The surface this binder covers is made of an N-terminal helix, the beta strands beside it and their connecting loops, a mix of hydrophobic and polar side chains. It belongs to dynein light chain roadblock-type 2-like from the echidna Tachyglossus aculeatus, and the binder is a nanobody of 120 residues.

Target sequence: MTARTLRRLWFHRRVVGVMVISADGTPIKKNLLYPATVQYAKHLHHLIELAQYAVKEFNPQDALNLLRIATEKYEILVIPAKEYLLVVLQDPYD

Starting nanobody: EVQLVESGGGLVQPGGSLRLSCTTSTSIRDFIFMGWYRQAPGKQRELVASIFAGGNTYYADSMKGRFTISRDNARNTVFLEMNNLTTEDTAVYYCNAFGVEDEDGFEDYWGQGTQVTVSS

Numbering runs sequentially along each chain and follows no antibody scheme. Every structure here is modelled, and every effect on binding is a computational judgement of the modelled interface, with nothing measured. Each round mutates the best design so far, called the reference, and is compared with it.

Round 1 changes D to Y at position 108, in CDR3. The variant is predicted to lose a great deal of affinity for the target. The aspartate lies against the target's K29 and forms a salt bridge with it, whereas the tyrosine variant cannot be placed reliably on the target and so has no contacts to read. Losing the charge pair is a likely cause, though the ring's bulk could also matter.

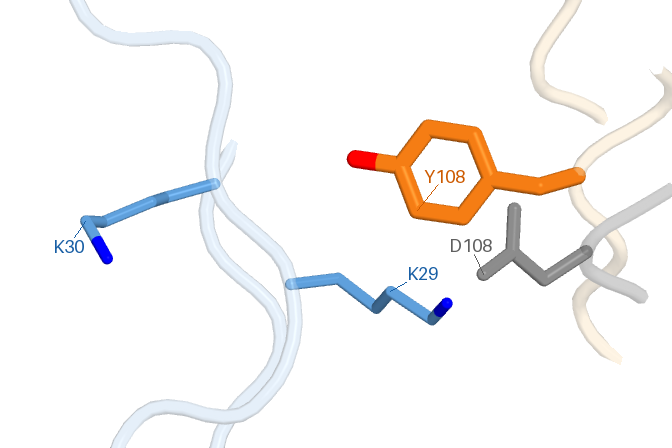
D to Y at position 108 near the target's K29 and K30, with the old side chain gray, the new one orange and target residues blue. Here and below, any dashes link polar atoms that lie close in one sampled model; the discussion ignores those that don't recur across predictions.

Round 2 changes S to F at position 50, in CDR2. This variant is modelled as a much weaker binder than the reference. The serine hydrogen-bonds to the target's N31, and with phenylalanine the model finds no dependable complex. A large ring without a hydroxyl cannot make that bond and probably crowds the spot.

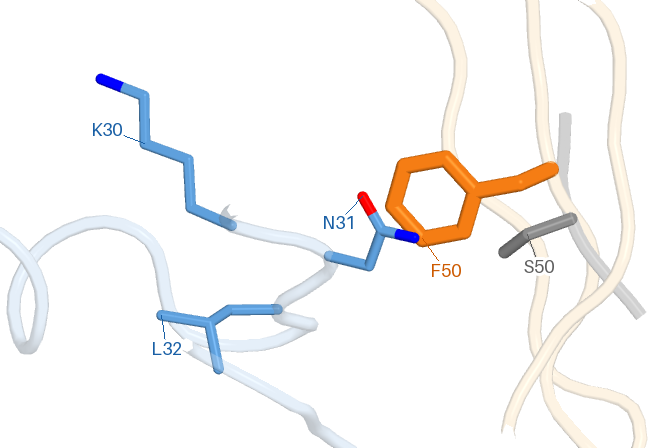
S to F at position 50, beside the target's K30, N31 and L32.

Round 3 changes I to F at position 32, in CDR1. If tested, it is expected to come out behind the reference. The isoleucine rests on the target's W10 and V18, between helix and strand, while the variant's placement is uncertain. Both side chains are hydrophobic, so the difficulty is probably shape: a rigid, flat ring may not fit here.

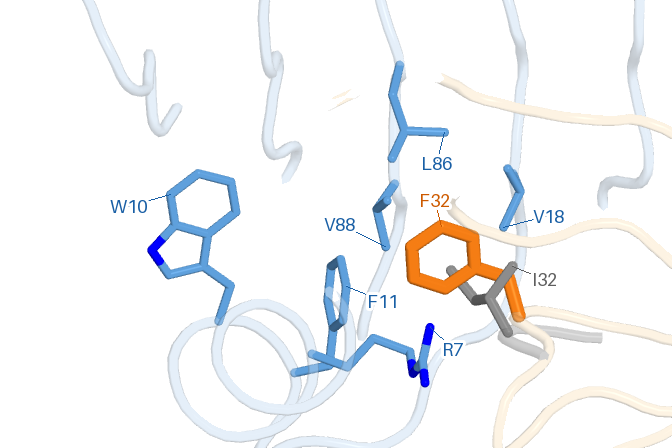
I to F at position 32, among the target's R7, W10, F11, V18, L86 and V88.

Round 4 changes V to W at position 100, in CDR3. Predicted affinity falls sharply. The valine nestles against A3, L6 and W10 on the target's helix, and the tryptophan variant yields no trustworthy arrangement. A small side chain already reaching successive helical turns likely has no room to grow into an indole.

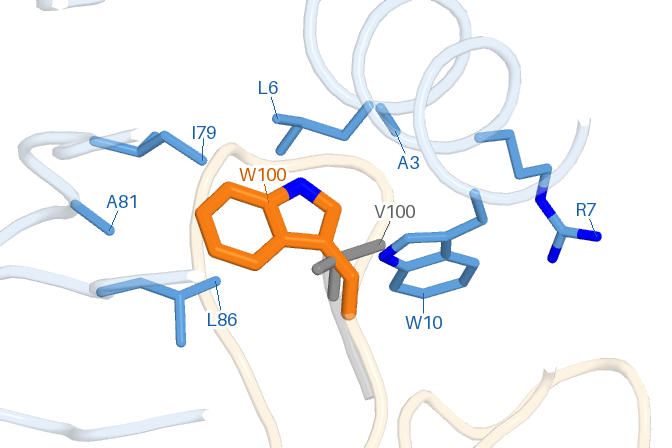
V to W at position 100, with the target's A3, L6, R7, W10, I79, A81 and L86.

Round 5 changes F to W at position 52, in CDR2. The model makes this a far weaker binder than the reference. The phenylalanine lies over the target's V15, G17 and N31, and with tryptophan the docking becomes unreliable. Glycine has no side chain, so a ring can sit close to the strand there, and that close fit may not tolerate a larger one.

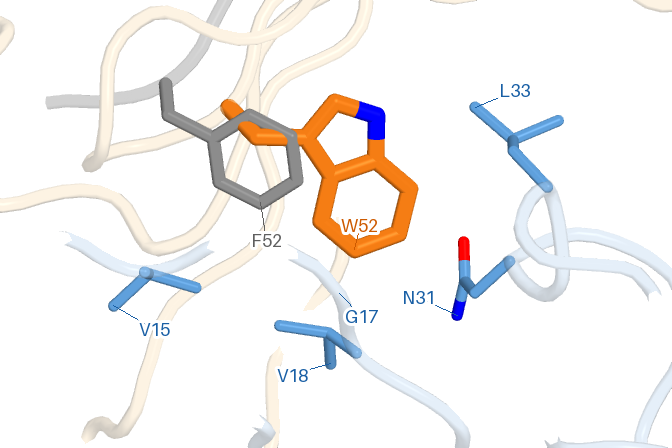
F to W at position 52, near the target's V15, G17, V18, N31 and L33.

Round 6 changes A to V at position 53, also in CDR2. In a test, the prediction is that it would trail the reference. The alanine has no consistent contact with the target, yet the valine variant fails to settle into a credible complex. The contacts do not explain this, although a branched side chain could disturb the loop.

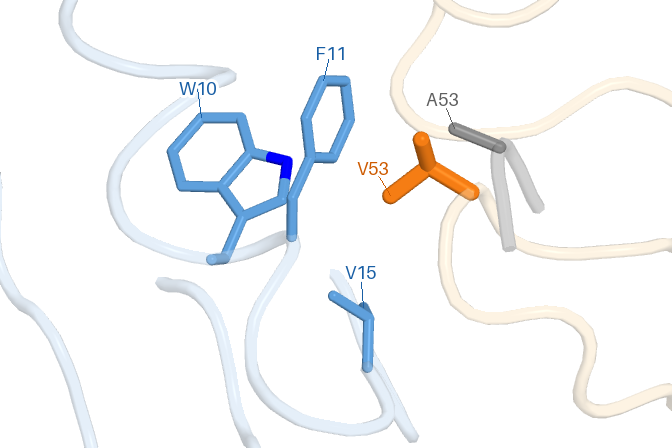
A to V at position 53, with the target's W10, F11 and V15.

Round 7 changes E to K at position 103, in CDR3. The variant is predicted to keep roughly the affinity of the reference. The glutamate only grazes the target's M1, and the lysine finds no lasting partner. That a charge reversal matters so little suggests the side chain faces solvent. The reference stays unchanged.

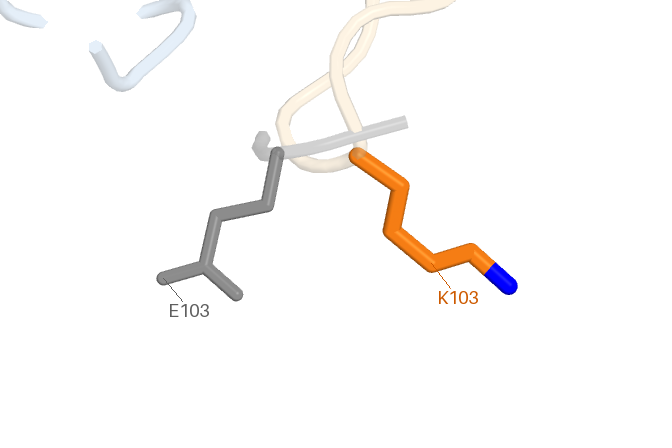
E to K at position 103, with no target residue close enough to be drawn.

Round 8 changes F to W at position 106, in CDR3. This variant is computed to be a weaker binder than the reference. The phenylalanine makes no steady contact with the target in this design, and the tryptophan variant has no well-defined placement. No lost contact accounts for the result; perhaps the phenyl ring helps shape CDR3.

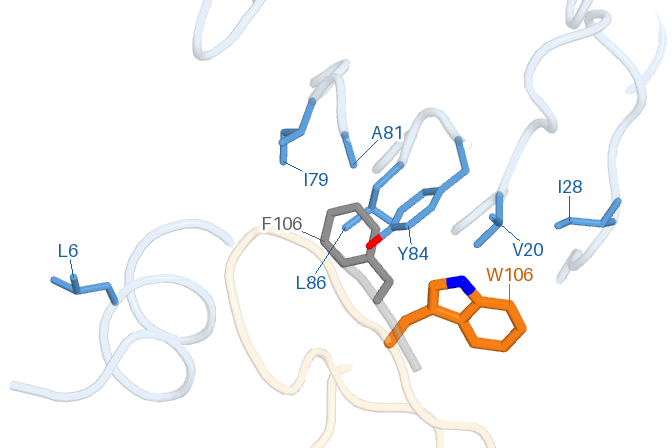
F to W at position 106, near the target's L6, V20, I28, I79, A81, Y84 and L86.

Round 9 changes F to E at position 106. If tested, it is expected to finish far behind the reference. Again there is no steady contact to lose and no reliable complex to inspect. The nearby target surface is largely hydrophobic, which may explain why a carboxylate fares even worse than an oversized aromatic ring.

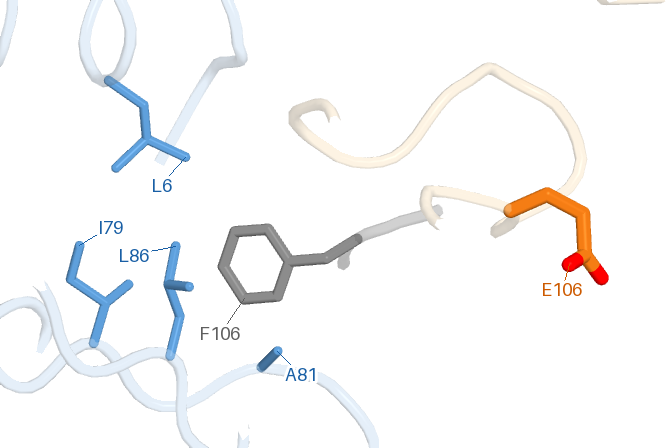
F to E at position 106, with the variant laid onto the reference's pose near the target's L6, I79, A81 and L86.

Round 10 combines I to V at position 32, F to Y at position 33 and F to Y at position 52. The variant is predicted to lose affinity. In the reference, I32 meets the target's W10 and V18, F33 covers V18, K29 and N31, and F52 covers V15, G17 and N31. The variant cannot be docked with confidence. A shorter side chain might leave a gap, and added hydroxyls might be buried without partners, but no single mutation can be blamed.

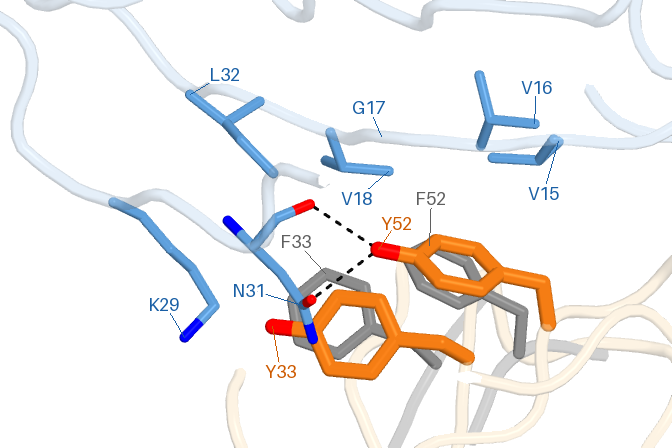
F to Y at positions 52 and 33, with the target's V15, V16, G17, V18, K29, N31 and L32.

Round 11 changes D to A at position 108. The result is a much weaker predicted binder than the reference. Alanine cannot form the salt bridge to the target's K29, and the complex is again uncertain. Since a small replacement fails just as the large tyrosine does, the missing carboxylate is a better explanation than crowding.

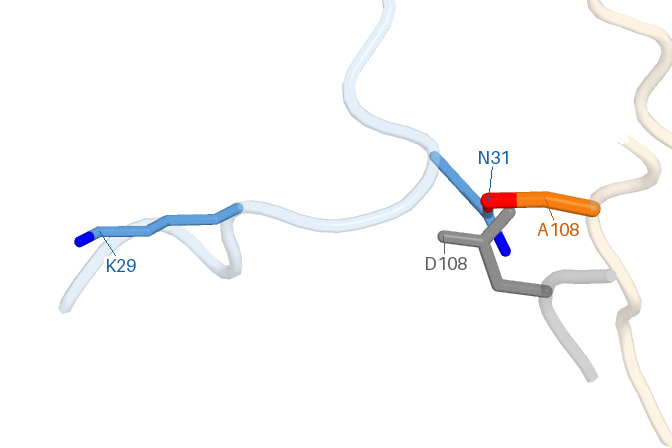
D to A at position 108, beside the target's K29 and N31.

Round 12 changes Y to V at position 58, in CDR2. A test is expected to put it about level with the reference. The tyrosine leans on the target's L33, and the valine does too. The ring and hydroxyl therefore seem dispensable, but with no advantage the mutation is not kept.

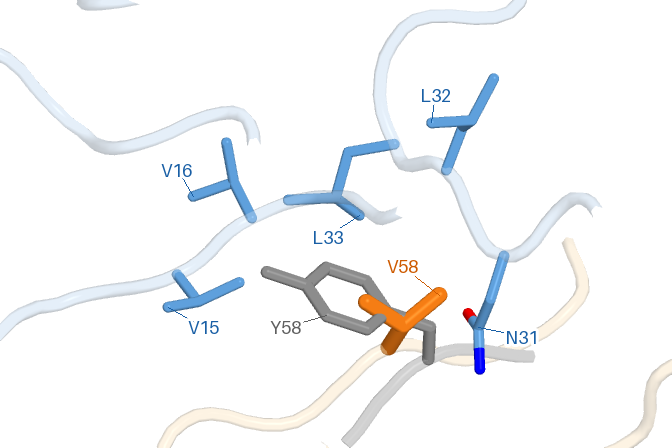
Y to V at position 58, near the target's V15, V16, N31, L32 and L33.

Round 13 combines D to R at position 30, Y to S at position 58 and D to P at position 104. The variant is predicted to gain affinity, and it becomes the reference with all three mutations. At position 30, in CDR1, the arginine only brushes the target's R7, as the aspartate did. Serine 58 trades the tyrosine's packing against the target's L33 for glancing contact with N31 and L33.

The clearest change is in CDR3. D104 had no steady partner, whereas the proline sits against the target's L6, I79 and A81, and its backbone hydrogen-bonds to Y84. A nonpolar ring suits that patch and may stiffen the loop, making proline a plausible contributor, though no variant isolates it. Elsewhere, the binder's I32 picks up the target's V15, and its F52 loses touch with N31.

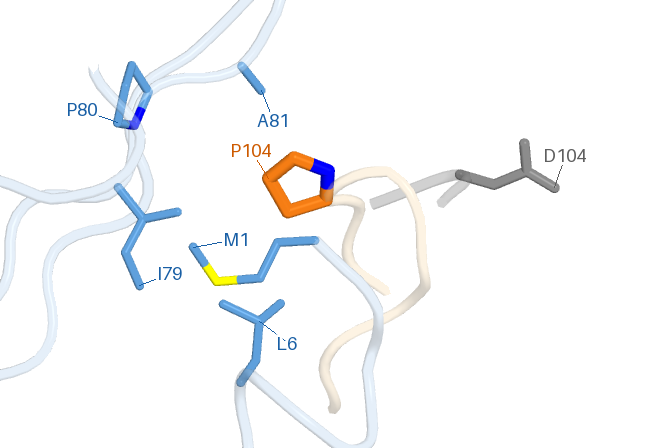
D to P at position 104, with the old binder laid onto the new pose near the target's M1, L6, I79, P80 and A81.

Round 14 changes I to L at position 32. In predicted binding, this variant is essentially no different from the reference. The isoleucine now contacts the target's W10, V15, V18 and V88, and the leucine keeps all but V88. The binder's F52 regains N31, while its R30 comes close to the like-charged R7 of the target. The two isomers appear to fill the space about equally well in this setting, and isoleucine stays.

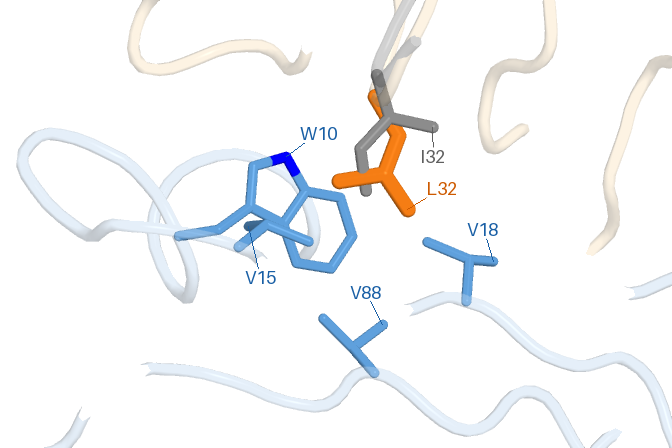
I to L at position 32, with the target's W10, V15, V18 and V88.

Round 15 changes N to V at position 56, in CDR2. If tested, it is expected to come out far ahead of the reference, and it is carried forward. The asparagine lies against the target's R14 and hydrogen-bonds to the backbone of V15. Valine keeps the R14 contact and gives up that bond, but the backbone of the binder's A53 now bonds to the backbone of V15.

The likely lesson is that a compact hydrophobic side chain lets CDR2 settle against the target, so that a main-chain bond replaces a side-chain one. Meanwhile, the binder's F52 regains N31, its I32 loses V15, and its R30 approaches the target's positive R7.

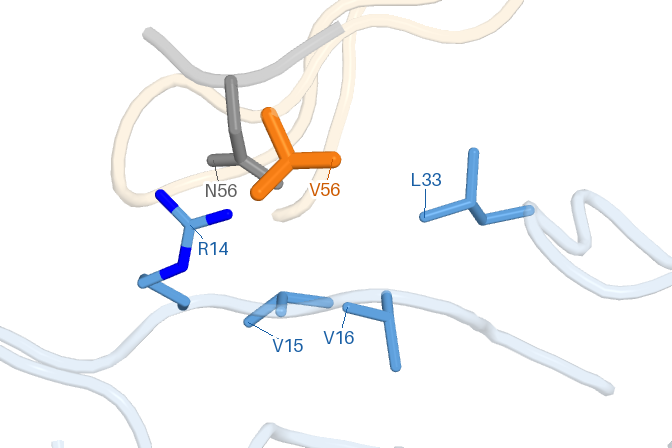
N to V at position 56, beside the target's R14, V15, V16 and L33.

Round 16 changes I to L at position 32 again, now with V56 present. The variant is predicted to gain affinity and becomes the reference. The isoleucine here reaches only the target's W10 and V18, while the leucine extends to L86 and V88 as well. The binder's A53 also comes to rest against the target's V15. Leucine branches farther from the backbone, which may suit the pocket once CDR2 has shifted. A mutation that is neutral in one background can be favorable in another.

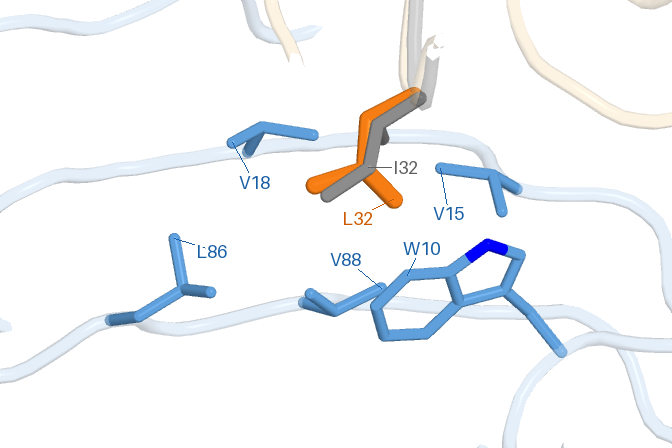
I to L at position 32, among the target's W10, V15, V18, L86 and V88.

Round 17 combines F to Y at position 52, D to S at position 102 and F to R at position 106. This variant is modelled as a far weaker binder than the reference, and it is not kept. In the reference, F52 covers the target's V15, V16, G17 and N31, and D102 touches T2 and hydrogen-bonds to the backbone of A3. F106 by now lies against the target's V20 and Y84, with a backbone hydrogen bond to Y84.

The variant has no convincing placement. It enlarges a close-fitting ring, removes a carboxylate from the positive end of a helix dipole and puts a charge by a hydrophobic patch. Any of these could contribute, and their effects cannot be separated.

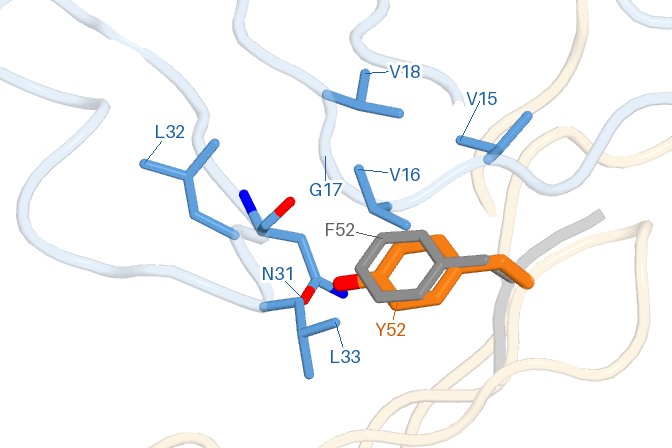
F to Y at position 52, with the variant laid onto the reference's pose near the target's V15, V16, G17, V18, N31, L32 and L33.

The best design overall is the one from round 16, which carries R30, L32, V56, S58 and P104. Its interface is modelled with confidence, and it is predicted to bind far better than the starting nanobody.

Final nanobody: EVQLVESGGGLVQPGGSLRLSCTTSTSIRRFLFMGWYRQAPGKQRELVASIFAGGVTSYADSMKGRFTISRDNARNTVFLEMNNLTTEDTAVYYCNAFGVEDEPGFEDYWGQGTQVTVSS

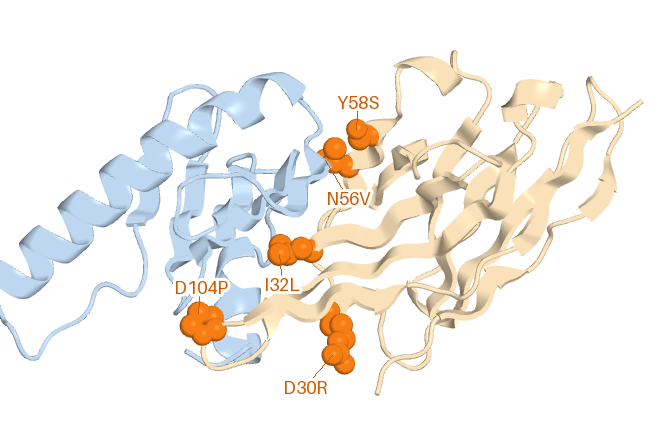
The whole final complex, with the target pale blue, the binder pale orange and the side chains that differ from the start as orange spheres.

For this target, the predictions favor closely fitted hydrophobic side chains framed by specific polar contacts. Binder position 32 needs an aliphatic residue for the pocket of W10, V18, L86 and V88, with leucine preferred once valine occupies position 56 next to the target's R14, V16 and L33. Valine at 100 suits the helix, and phenylalanines at 52 and 106 suit the surfaces around G17 and V20. The binder's F33 and F98 cover V18 and K29, though neither is varied alone. Proline at 104 fits against L6 and I79, but its support comes only from a combined change.

Among the polar contacts, the predictions favor keeping the binder's D108 paired with the target's K29 and its S50 bonded to N31, along with alanine at 53, whose backbone bonds to V15. Positions 58 and 103 look tolerant, and R30, close to a like charge, has no demonstrated benefit of its own. The changes to avoid are larger side chains at positions 32, 50, 52, 53, 100 and 106, a charge at 106, and loss of the carboxylate at 108.